Client: The target is the ComN-like post-transcriptional regulator from Longibaculum muris: MNTEEMMNQIEILCTSLSKKNYAEHIQKGYNLLKEWYDLGYKKDDVYHILHQYYQNLDDELISDFIADLMDNIVGWCSPQMRIWKD

The starting nanobody, numbered sequentially, is: QVQLVESGGGLVQAGGSLRLSCAASERTSRIIKQGWFRQAPGKEREFVAAIKRALGFTDYADSVKGRFTISRDNNKNTISLQMNSLKPEDTAVYYCAARVLESDEDGKPPKTHWGQGTQVTVSS

Here is the predicted structure of the unmutated complex.
Amino acid sequence: MNTEEMMNQIEILCTSLSKKNYAEHIQKGYNLLKEWYDLGYKKDDVYHILHQYYQNLDDELISDFIADLMDNIVGWCSPQMRIWKD
Amino acid sequence: QVQLVESGGGLVQAGGSLRLSCAASERTSRIIKQGWFRQAPGKEREFVAAIKRALGFTDYADSVKGRFTISRDNNKNTISLQMNSLKPEDTAVYYCAARVLESDEDGKPPKTHWGQGTQVTVSS
């Protein structure tokens, strides 16, 4: 999977995001990050892609969503939710 | 530069309660989360709880869920951790932390800003 495909999958989750489905969408986004880890993508590269997307957002709910996914990368979560262990 | 100061640690019997507080030295829009981590002797520092700046959503480690409550003061740079039903395994140094999204990130994860830590000891 290439960078463009990663962003397309993330954008799909963002387009239909609501307070009602937020938890479901976080789980889907988390599973996408796990797939990217399993495919050998580097922590800093995945973080950078999400961070660039984050910087261009003006919607508070979508900004929160992307920040939450980045937290699973940097370890601002319970230990079992960390994806990159280093 | 963000500097964090914890208070409220101490010695308490199992089943007791403590309230920790953490004051940030300055406000900055780049703080996206504030929270608590803890480190017991011989163990890695572990996540305890966090509160998001924007919408105020909270997150808790499974081991403290239902017993600990994180909160933030209106218009203040202070967060608190109410710790109820304390157990001996909660004994640790508790660190206040701030997650900051730096504008000059070059694809590297941002650094966490840490406080000095406050000791919590729960006697059996």
């Amino acid at each position: 999977m290439n960078t463009e495909e990663m962003m397309n999958q993330i954008e799909i989750l963002c387009t239909s995001l609501s307070k009602k489905n937020y938890a479901e969408h976080i789980q889907k986004g988390y599973n996408l990050l796990k797939e990217w880890y399993d495919l050998g993508y580097k922590k800093d590269d995945v973080y950078h892609i999400l961070h660039q997307y984050y910087q261009n957002l003006d919607d508070e709910l979508i900004s929160d969503f992307i920040a939450d996914l980045m937290d699973n990368i940097v370890g601002w979560c319970s230990p079992q939710m960390r994806i990159w262990k280093d | 530069q963000v500097q964090l100061v914890e208070s409220g640690g101490g010695l308490v019997q199992a089943g007791g309660s403590l309230r920790l507080s953490c004051a940030a030295s300055e406000r900055t829009s780049r703080i996206i989360k504030q929270g608590w981590f803890r480190q017991a002797p011989g163990k890695e520092r572990e996540f305890v709880a966090a509160i998001k700046r924007a919408l105020g959503f909270t997150d808790y480690a499974d081991s403290v869920k239902g017993r600990f409550t994180i909160s933030r003061d209106n218009n203040k740079n202070t967060i608190s951790l109410q710790m109820n039903s304390l157990k001996p395994e909660d004994t640790a140094v508790y660190y206040c932390a701030a997650r900051v999204l730096e504008s000059d990130e070059d694809g590297k994860p941002p650094k966490t800003h840490w406080g000095q830590g406050t000791q919590v000891t729960v006697s059996s």

Consultant: Every structure and binding effect here is a computed prediction, not a measurement.

Client: Take the binder's Ile32 to Met, Lys33 to Tyr, Gly35 to Gln and Leu55 to Glu. The starting design has no reliable pose, so their contacts are unknown. Stronger or weaker?

Consultant: Weaker, by prediction. This variant also lacks a reliable pose, so no contact explains it.

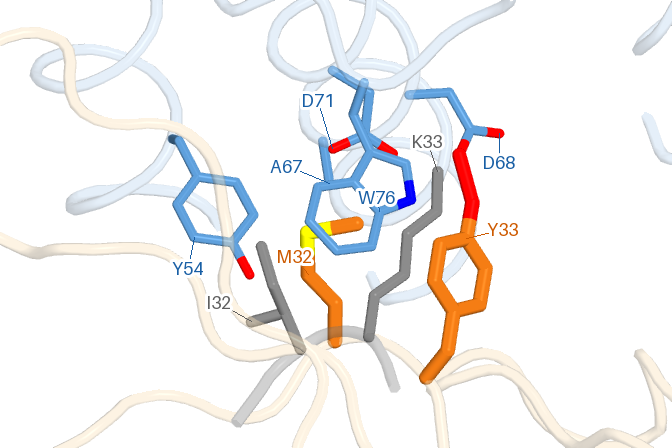
Lys33 to Tyr and Ile32 to Met near target Asp68, Asp71 and Trp76, with old side chains gray, new ones orange and target residues blue. Each close-up shows one of several predicted models, with close polar atoms joined by dashes; the text counts only contacts that most of the models share.

Client: Imagine instead Lys33 to Met, Lys52 to Tyr, Glu105 to Tyr and Thr112 to Ile, again without known contacts. How would affinity compare?

Consultant: Lower predicted affinity. The placement remains uncertain, leaving the cause open.

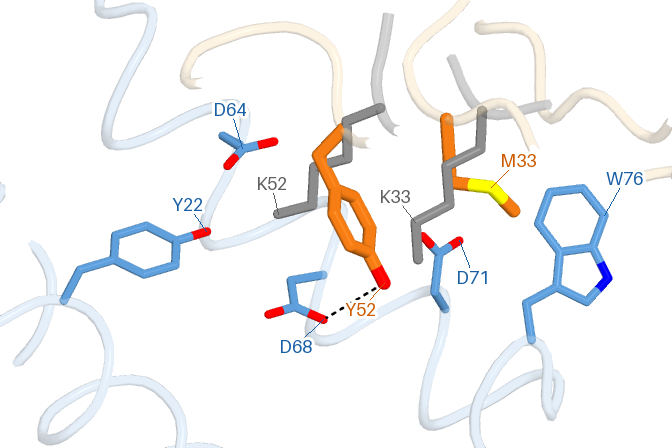
Lys52 to Tyr and Lys33 to Met near target Tyr22, Asp68 and Trp76.

Client: What is expected of Ala54 to Arg in CDR2 with Leu101 to Phe in CDR3, both also unplaced?

Consultant: Probably improved binding, and this becomes the running best. A credible pose appears: Arg54 forms salt bridges with target Glu60 and Asp64, and Phe101 rests against target Tyr54. Charge pairing and aromatic packing may both help.

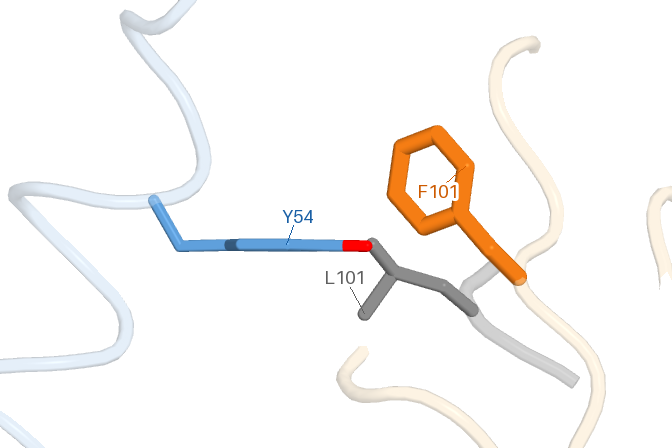
Leu101 to Phe beside target Tyr54, with the earlier binder overlaid.

Client: Consider Arg30 to Gly, Gln34 to Gly, Lys52 to Gln and Leu55 to Ile. Arg30 has no lasting contact, Gln34 grazes target Trp76, Lys52 pairs with target Asp68, and Leu55 meets target Tyr22. Tighter or looser?

Consultant: Tighter in the model, so all four carry forward. Gln52 trades the salt bridge for hydrogen bonds to target Tyr22 and Asp68, and Ile55 adds target Lys19. That wider grip may help, though no substitution is isolated.

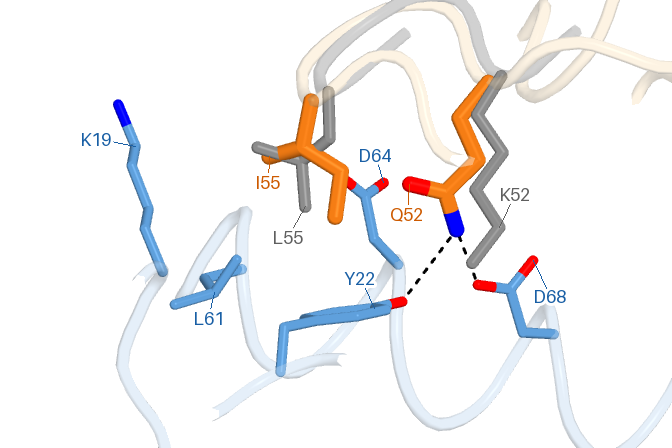
Lys52 to Gln and Leu55 to Ile near target Lys19, Tyr22 and Asp68.

Client: Do Ile55 to Trp, Phe101 to Leu, Glu102 to Ser and Pro110 to Trp improve or spoil binding? On the target, Ile55 touches Lys19 and Tyr22, Phe101 Tyr54, Pro110 Tyr47, and Glu102 just reaches His51.

Consultant: They are predicted to spoil it. Both tryptophans add contacts, but Trp55 leaves target Tyr22, and binder Asp59 loses a hydrogen bond to target Ser78. The added bulk may unsettle the fit.

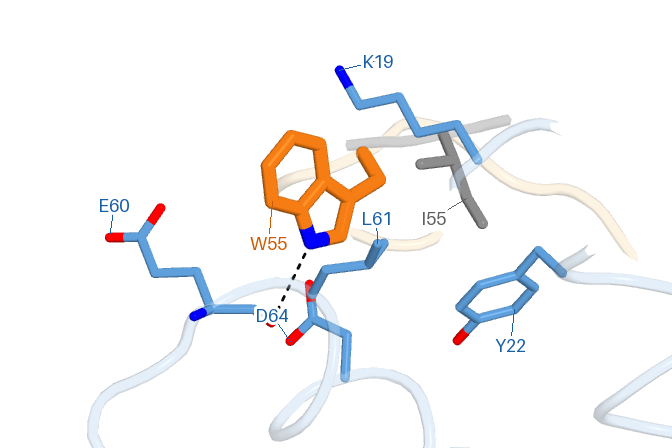
Ile55 to Trp among target Lys19, Tyr22, Glu60, Leu61 and Asp64.

Client: Can I order Asp59 to Thr with Asp104 to Arg without losing binding? Asp59 hydrogen-bonds to target Ser78; Asp104 brushes target Gln55.

Consultant: No, predicted binding drops. Arg104 bonds to target Gln55 and Leu57, but Thr59 holds nothing steadily. Losing the Ser78 bonds plausibly outweighs the gain.

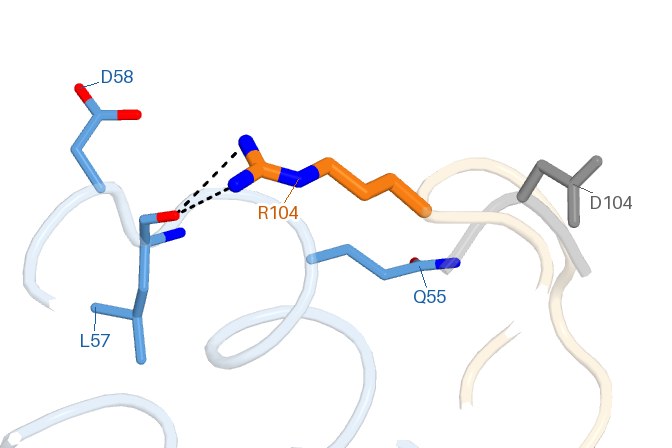
Asp104 to Arg near target Gln55, Leu57 and Asp58.

Client: Stronger or weaker with Arg54 to Asn, Arg99 to Gln, Phe101 to Val and Gly107 to Gln? The arginines pair with target Asp64 and Asp71 respectively, Phe101 meets target Tyr54, and Gly107 skims target Tyr47.

Consultant: Far weaker, as modelled, with no dependable pose. Removing two salt bridges and an aromatic ring together probably strips away too much anchoring.

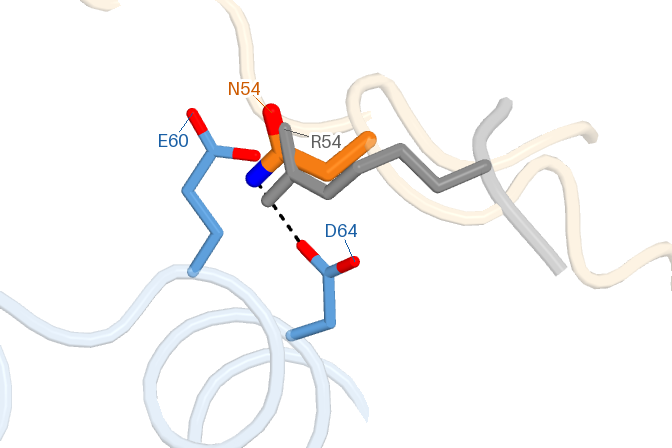
Arg54 to Asn near target Glu60 and Asp64.

Client: Imagine only Phe57 to Leu, in CDR2, where the ring lies against target Ala23. How would affinity compare?

Consultant: Higher predicted affinity, making this the running best. Leu57 touches both Tyr22 and Ala23 on the target; a smaller hydrophobic side chain may nestle better against that helix.

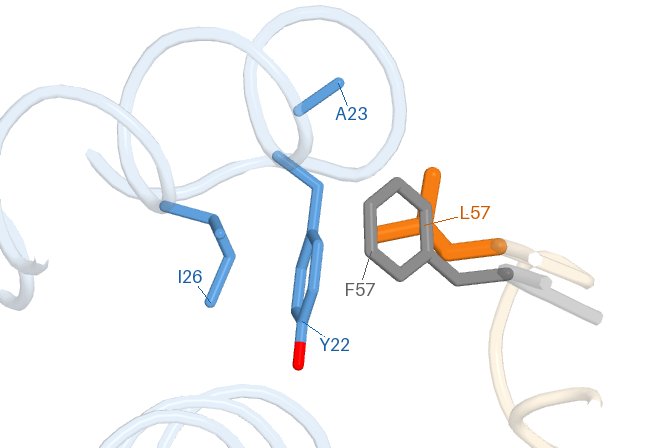
Phe57 to Leu beside target Tyr22, Ala23 and Ile26.

Client: What is expected of Gly35 to Leu, in CDR1? The glycine hardly reaches target Trp76.

Consultant: Probably diminished binding. Leu35 presses against Trp76, but binder Lys33 and Phe37 stop packing there, and Lys33 loses its salt bridge to target Asp68. Glycine seems to leave room that the tryptophan needs.

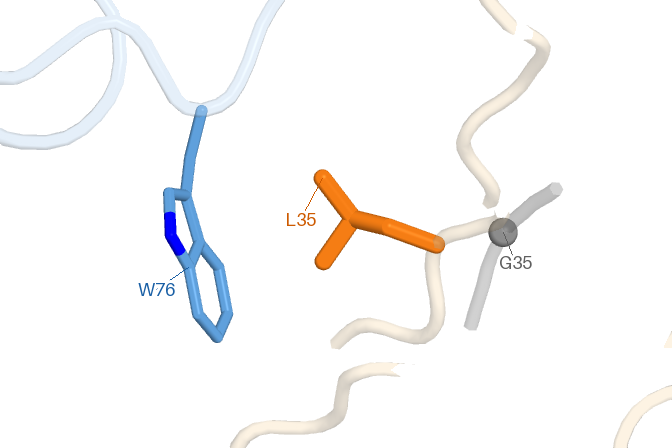
Gly35 to Leu beside target Trp76.

Client: Does Asp59 to Glu bind more tightly or loosely? The aspartate bonds to target Ser78's side chain and backbone.

Consultant: More loosely, by prediction. Glu59 keeps those bonds and adds target Cys77, so contacts don't explain the loss. The longer side chain may cost more to hold still.

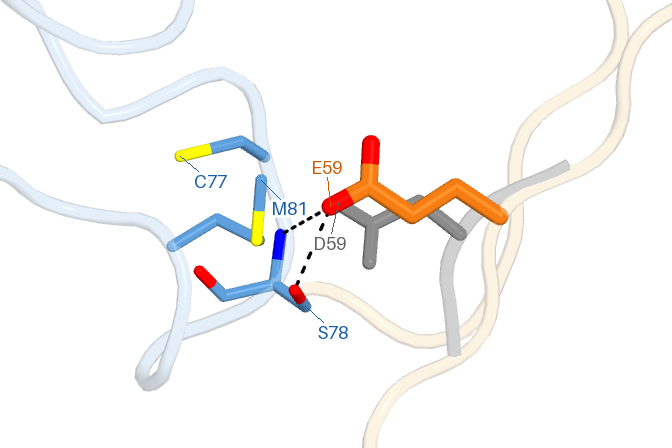
Asp59 to Glu near target Cys77, Ser78 and Met81.

Client: Does Lys33 to Val improve or spoil binding? This CDR1 lysine pairs with target Asp68 and Asp71 and leans on Trp76.

Consultant: It is predicted to spoil it badly, and the pose becomes unreliable. Short, uncharged valine presumably cannot replace either the charged tip or the long stem.

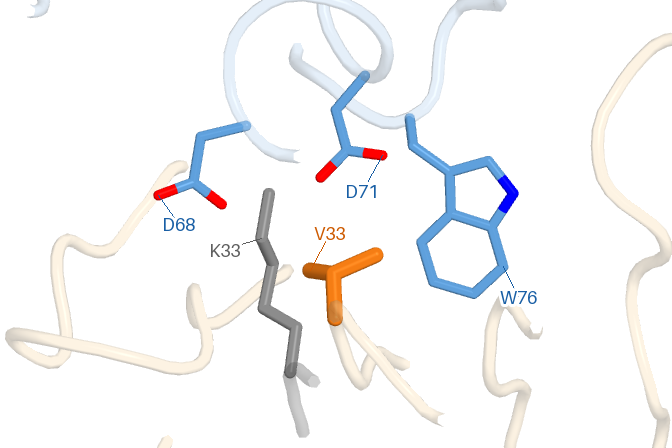
Lys33 to Val near target Asp68, Asp71 and Trp76.

Client: Can I safely order Ile55 to Leu, Asp59 to Asn, Ala98 to Ile and Asp106 to Ser? On the target, Ile55 touches Lys19 and Tyr22, Asp59 holds Ser78, Ala98 grazes Trp76, and Asp106 has no steady partner.

Consultant: No, predicted binding falls sharply. Leu55 adds target Leu61, but Asn59 releases Ser78 and binder Tyr60 loses its backbone bond to target Gln80. I suspect the missing carboxylate, though the other substitutions may contribute.

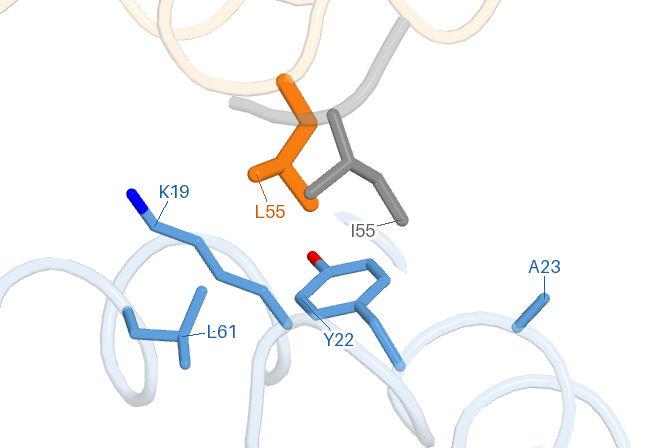
Ile55 to Leu near target Lys19, Tyr22, Ala23 and Leu61.

Client: Stronger or weaker with Ile31 to Lys and Ile32 to Val, in CDR1? Ile31 has no stable contact; Ile32 brushes target Asp64 and Ala67.

Consultant: Far stronger in the model, and both join the running best. Lys31's backbone bonds to target Asp64, while Val32 holds nothing. Binder Arg99 gains a salt bridge to target Asp68, and Glu102 a backbone bond to target His51. The loops may seat better, and positive charge should suit this acidic patch.

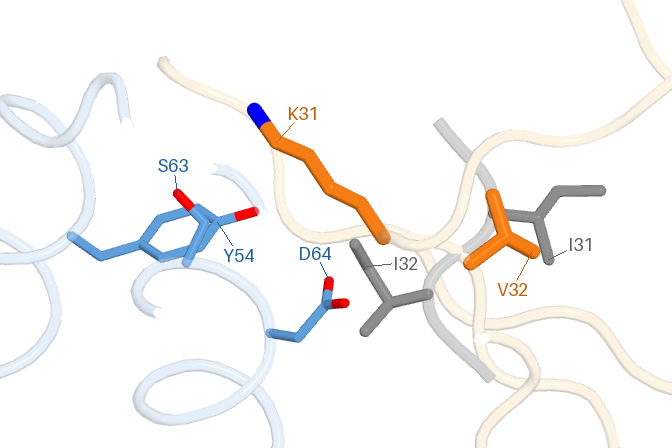
Ile31 to Lys and Ile32 to Val near target Ser63 and Asp64, with the earlier binder overlaid.

Client: Imagine Ala50 to Asn, Glu102 to Arg, Ser103 to Thr and Asp106 to Ser. Glu102's backbone holds target His51; the others skim target Trp76 or the helix around Gln55. How would affinity compare?

Consultant: Comparable predicted affinity, so the running best stays. Asn50 bonds to target Trp76's backbone, and Arg102's backbone adds target Gln55. These bonds may merely replace ones with water.

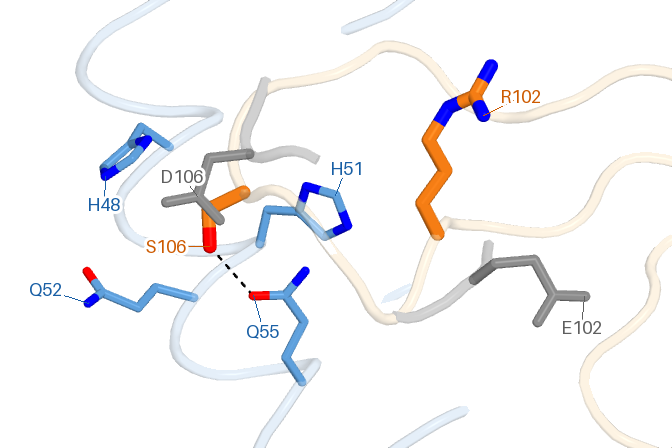
Asp106 to Ser and Glu102 to Arg near target His48, His51 and Gln55.

Client: What is expected of Ser103 to His with Thr112 to Phe? Ser103 grazes target Gln55; Thr112 hydrogen-bonds to target Trp76.

Consultant: Probably unchanged binding, so neither is kept. His103 meets target Tyr54 and Gln55, while Phe112 swaps the hydrogen bond for packing. Gains and losses may cancel.

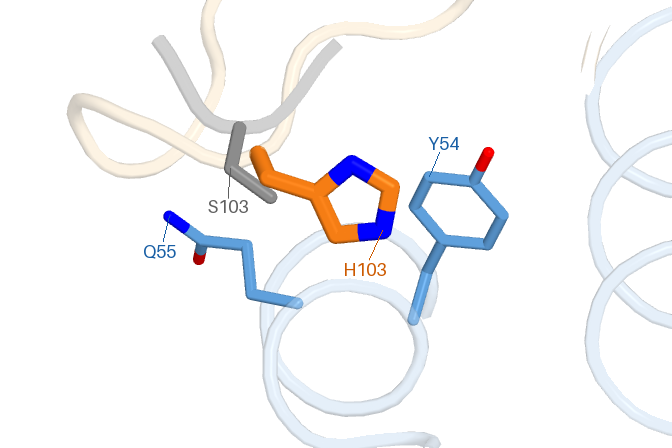
Ser103 to His beside target Tyr54 and Gln55.

Client: Tighter or looser with Phe101 to Ala? The ring now sits among target Tyr47, Tyr54, Ala67 and Met70.

Consultant: Looser, as modelled. Ala101 scarcely reaches Tyr54, and binder Glu102 loses its bond to target His51. A methyl group probably leaves this hydrophobic pocket underfilled.

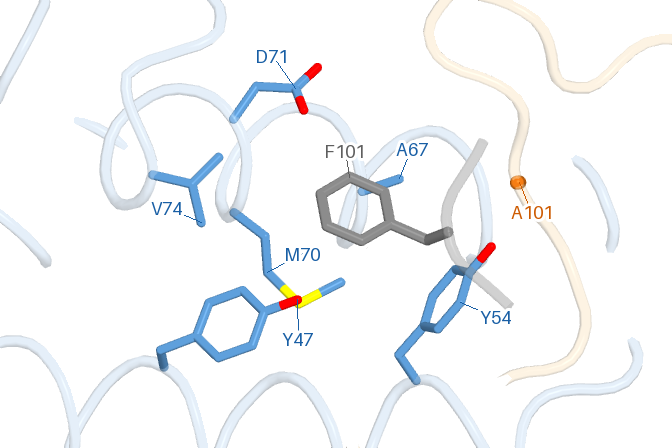
Phe101 to Ala among target Tyr47, Tyr54, Ala67 and Met70.

Client: Does combining Phe101 to Ala with Gly30 to Ser, Ser103 to Ile and Gly107 to Asn improve or spoil binding? Those three lightly touch target Asp64, Gln55 and the His48 region respectively.

Consultant: It is predicted to spoil it. Ile103 reaches target Tyr54, and Asn107 bonds to target His48 and His51, but these apparently cannot replace the ring.

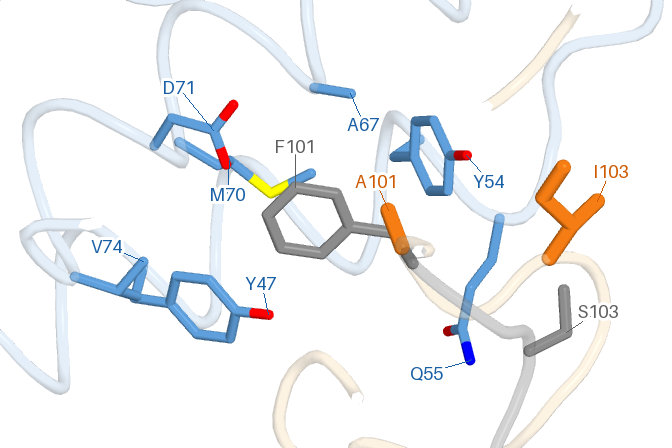
Phe101 to Ala and Ser103 to Ile near target Tyr47, Tyr54 and Gln55.

Client: Can I order Gly30 to Arg with Ser103 to Gly without losing binding? They only brush target Asp64 and Gln55 respectively.

Consultant: Yes, predicted binding holds steady, and the running best stands. Arg30 pairs with target Glu60, but binder Glu102 loses its bond to target His51, perhaps offsetting that.

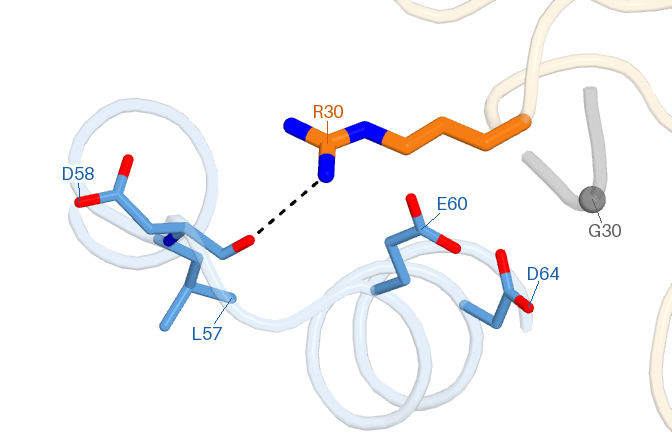
Gly30 to Arg near target Glu60 and Asp64.

Client: Which design is best overall?

Consultant: The one completed by Ile31 to Lys and Ile32 to Val, predicted to bind far better than the start: QVQLVESGGGLVQAGGSLRLSCAASERTSGKVKGGWFRQAPGKEREFVAAIQRRIGLTDYADSVKGRFTISRDNNKNTISLQMNSLKPEDTAVYYCAARVFESDEDGKPPKTHWGQGTQVTVSS

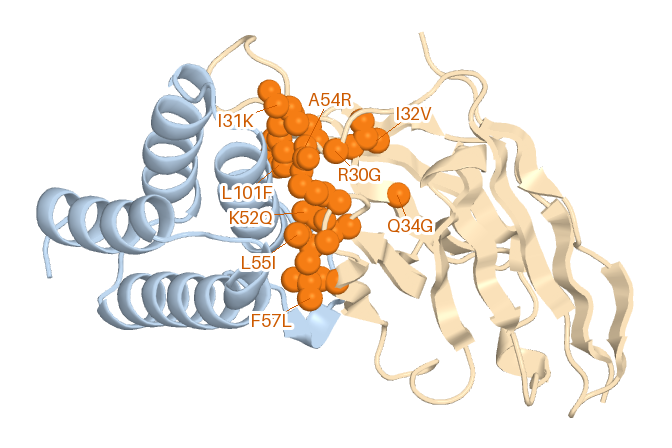
The final complex, with the target pale blue, the binder pale orange and side chains that differ from the start as orange spheres.

Client: What does this target want from a binder?

Consultant: The predictions favor long, positive side chains at binder positions 33, 54 and 99, facing the target's acidic Glu60, Asp64, Asp68 and Asp71. They favor Phe101 in the pocket by target Tyr54, Asp59 at target Ser78, and Leu57 against target Tyr22, alongside Ile55 and polar Gln52. Lys31 with Val32 helps as a pair, and Gly35 appears to leave space for target Trp76.

They argue against shrinking Lys33 or Phe101, crowding position 35, or replacing Asp59, even with glutamate. Extra contacts at the rim, around binder positions 30 and 103, bring no predicted gain in the combinations tried.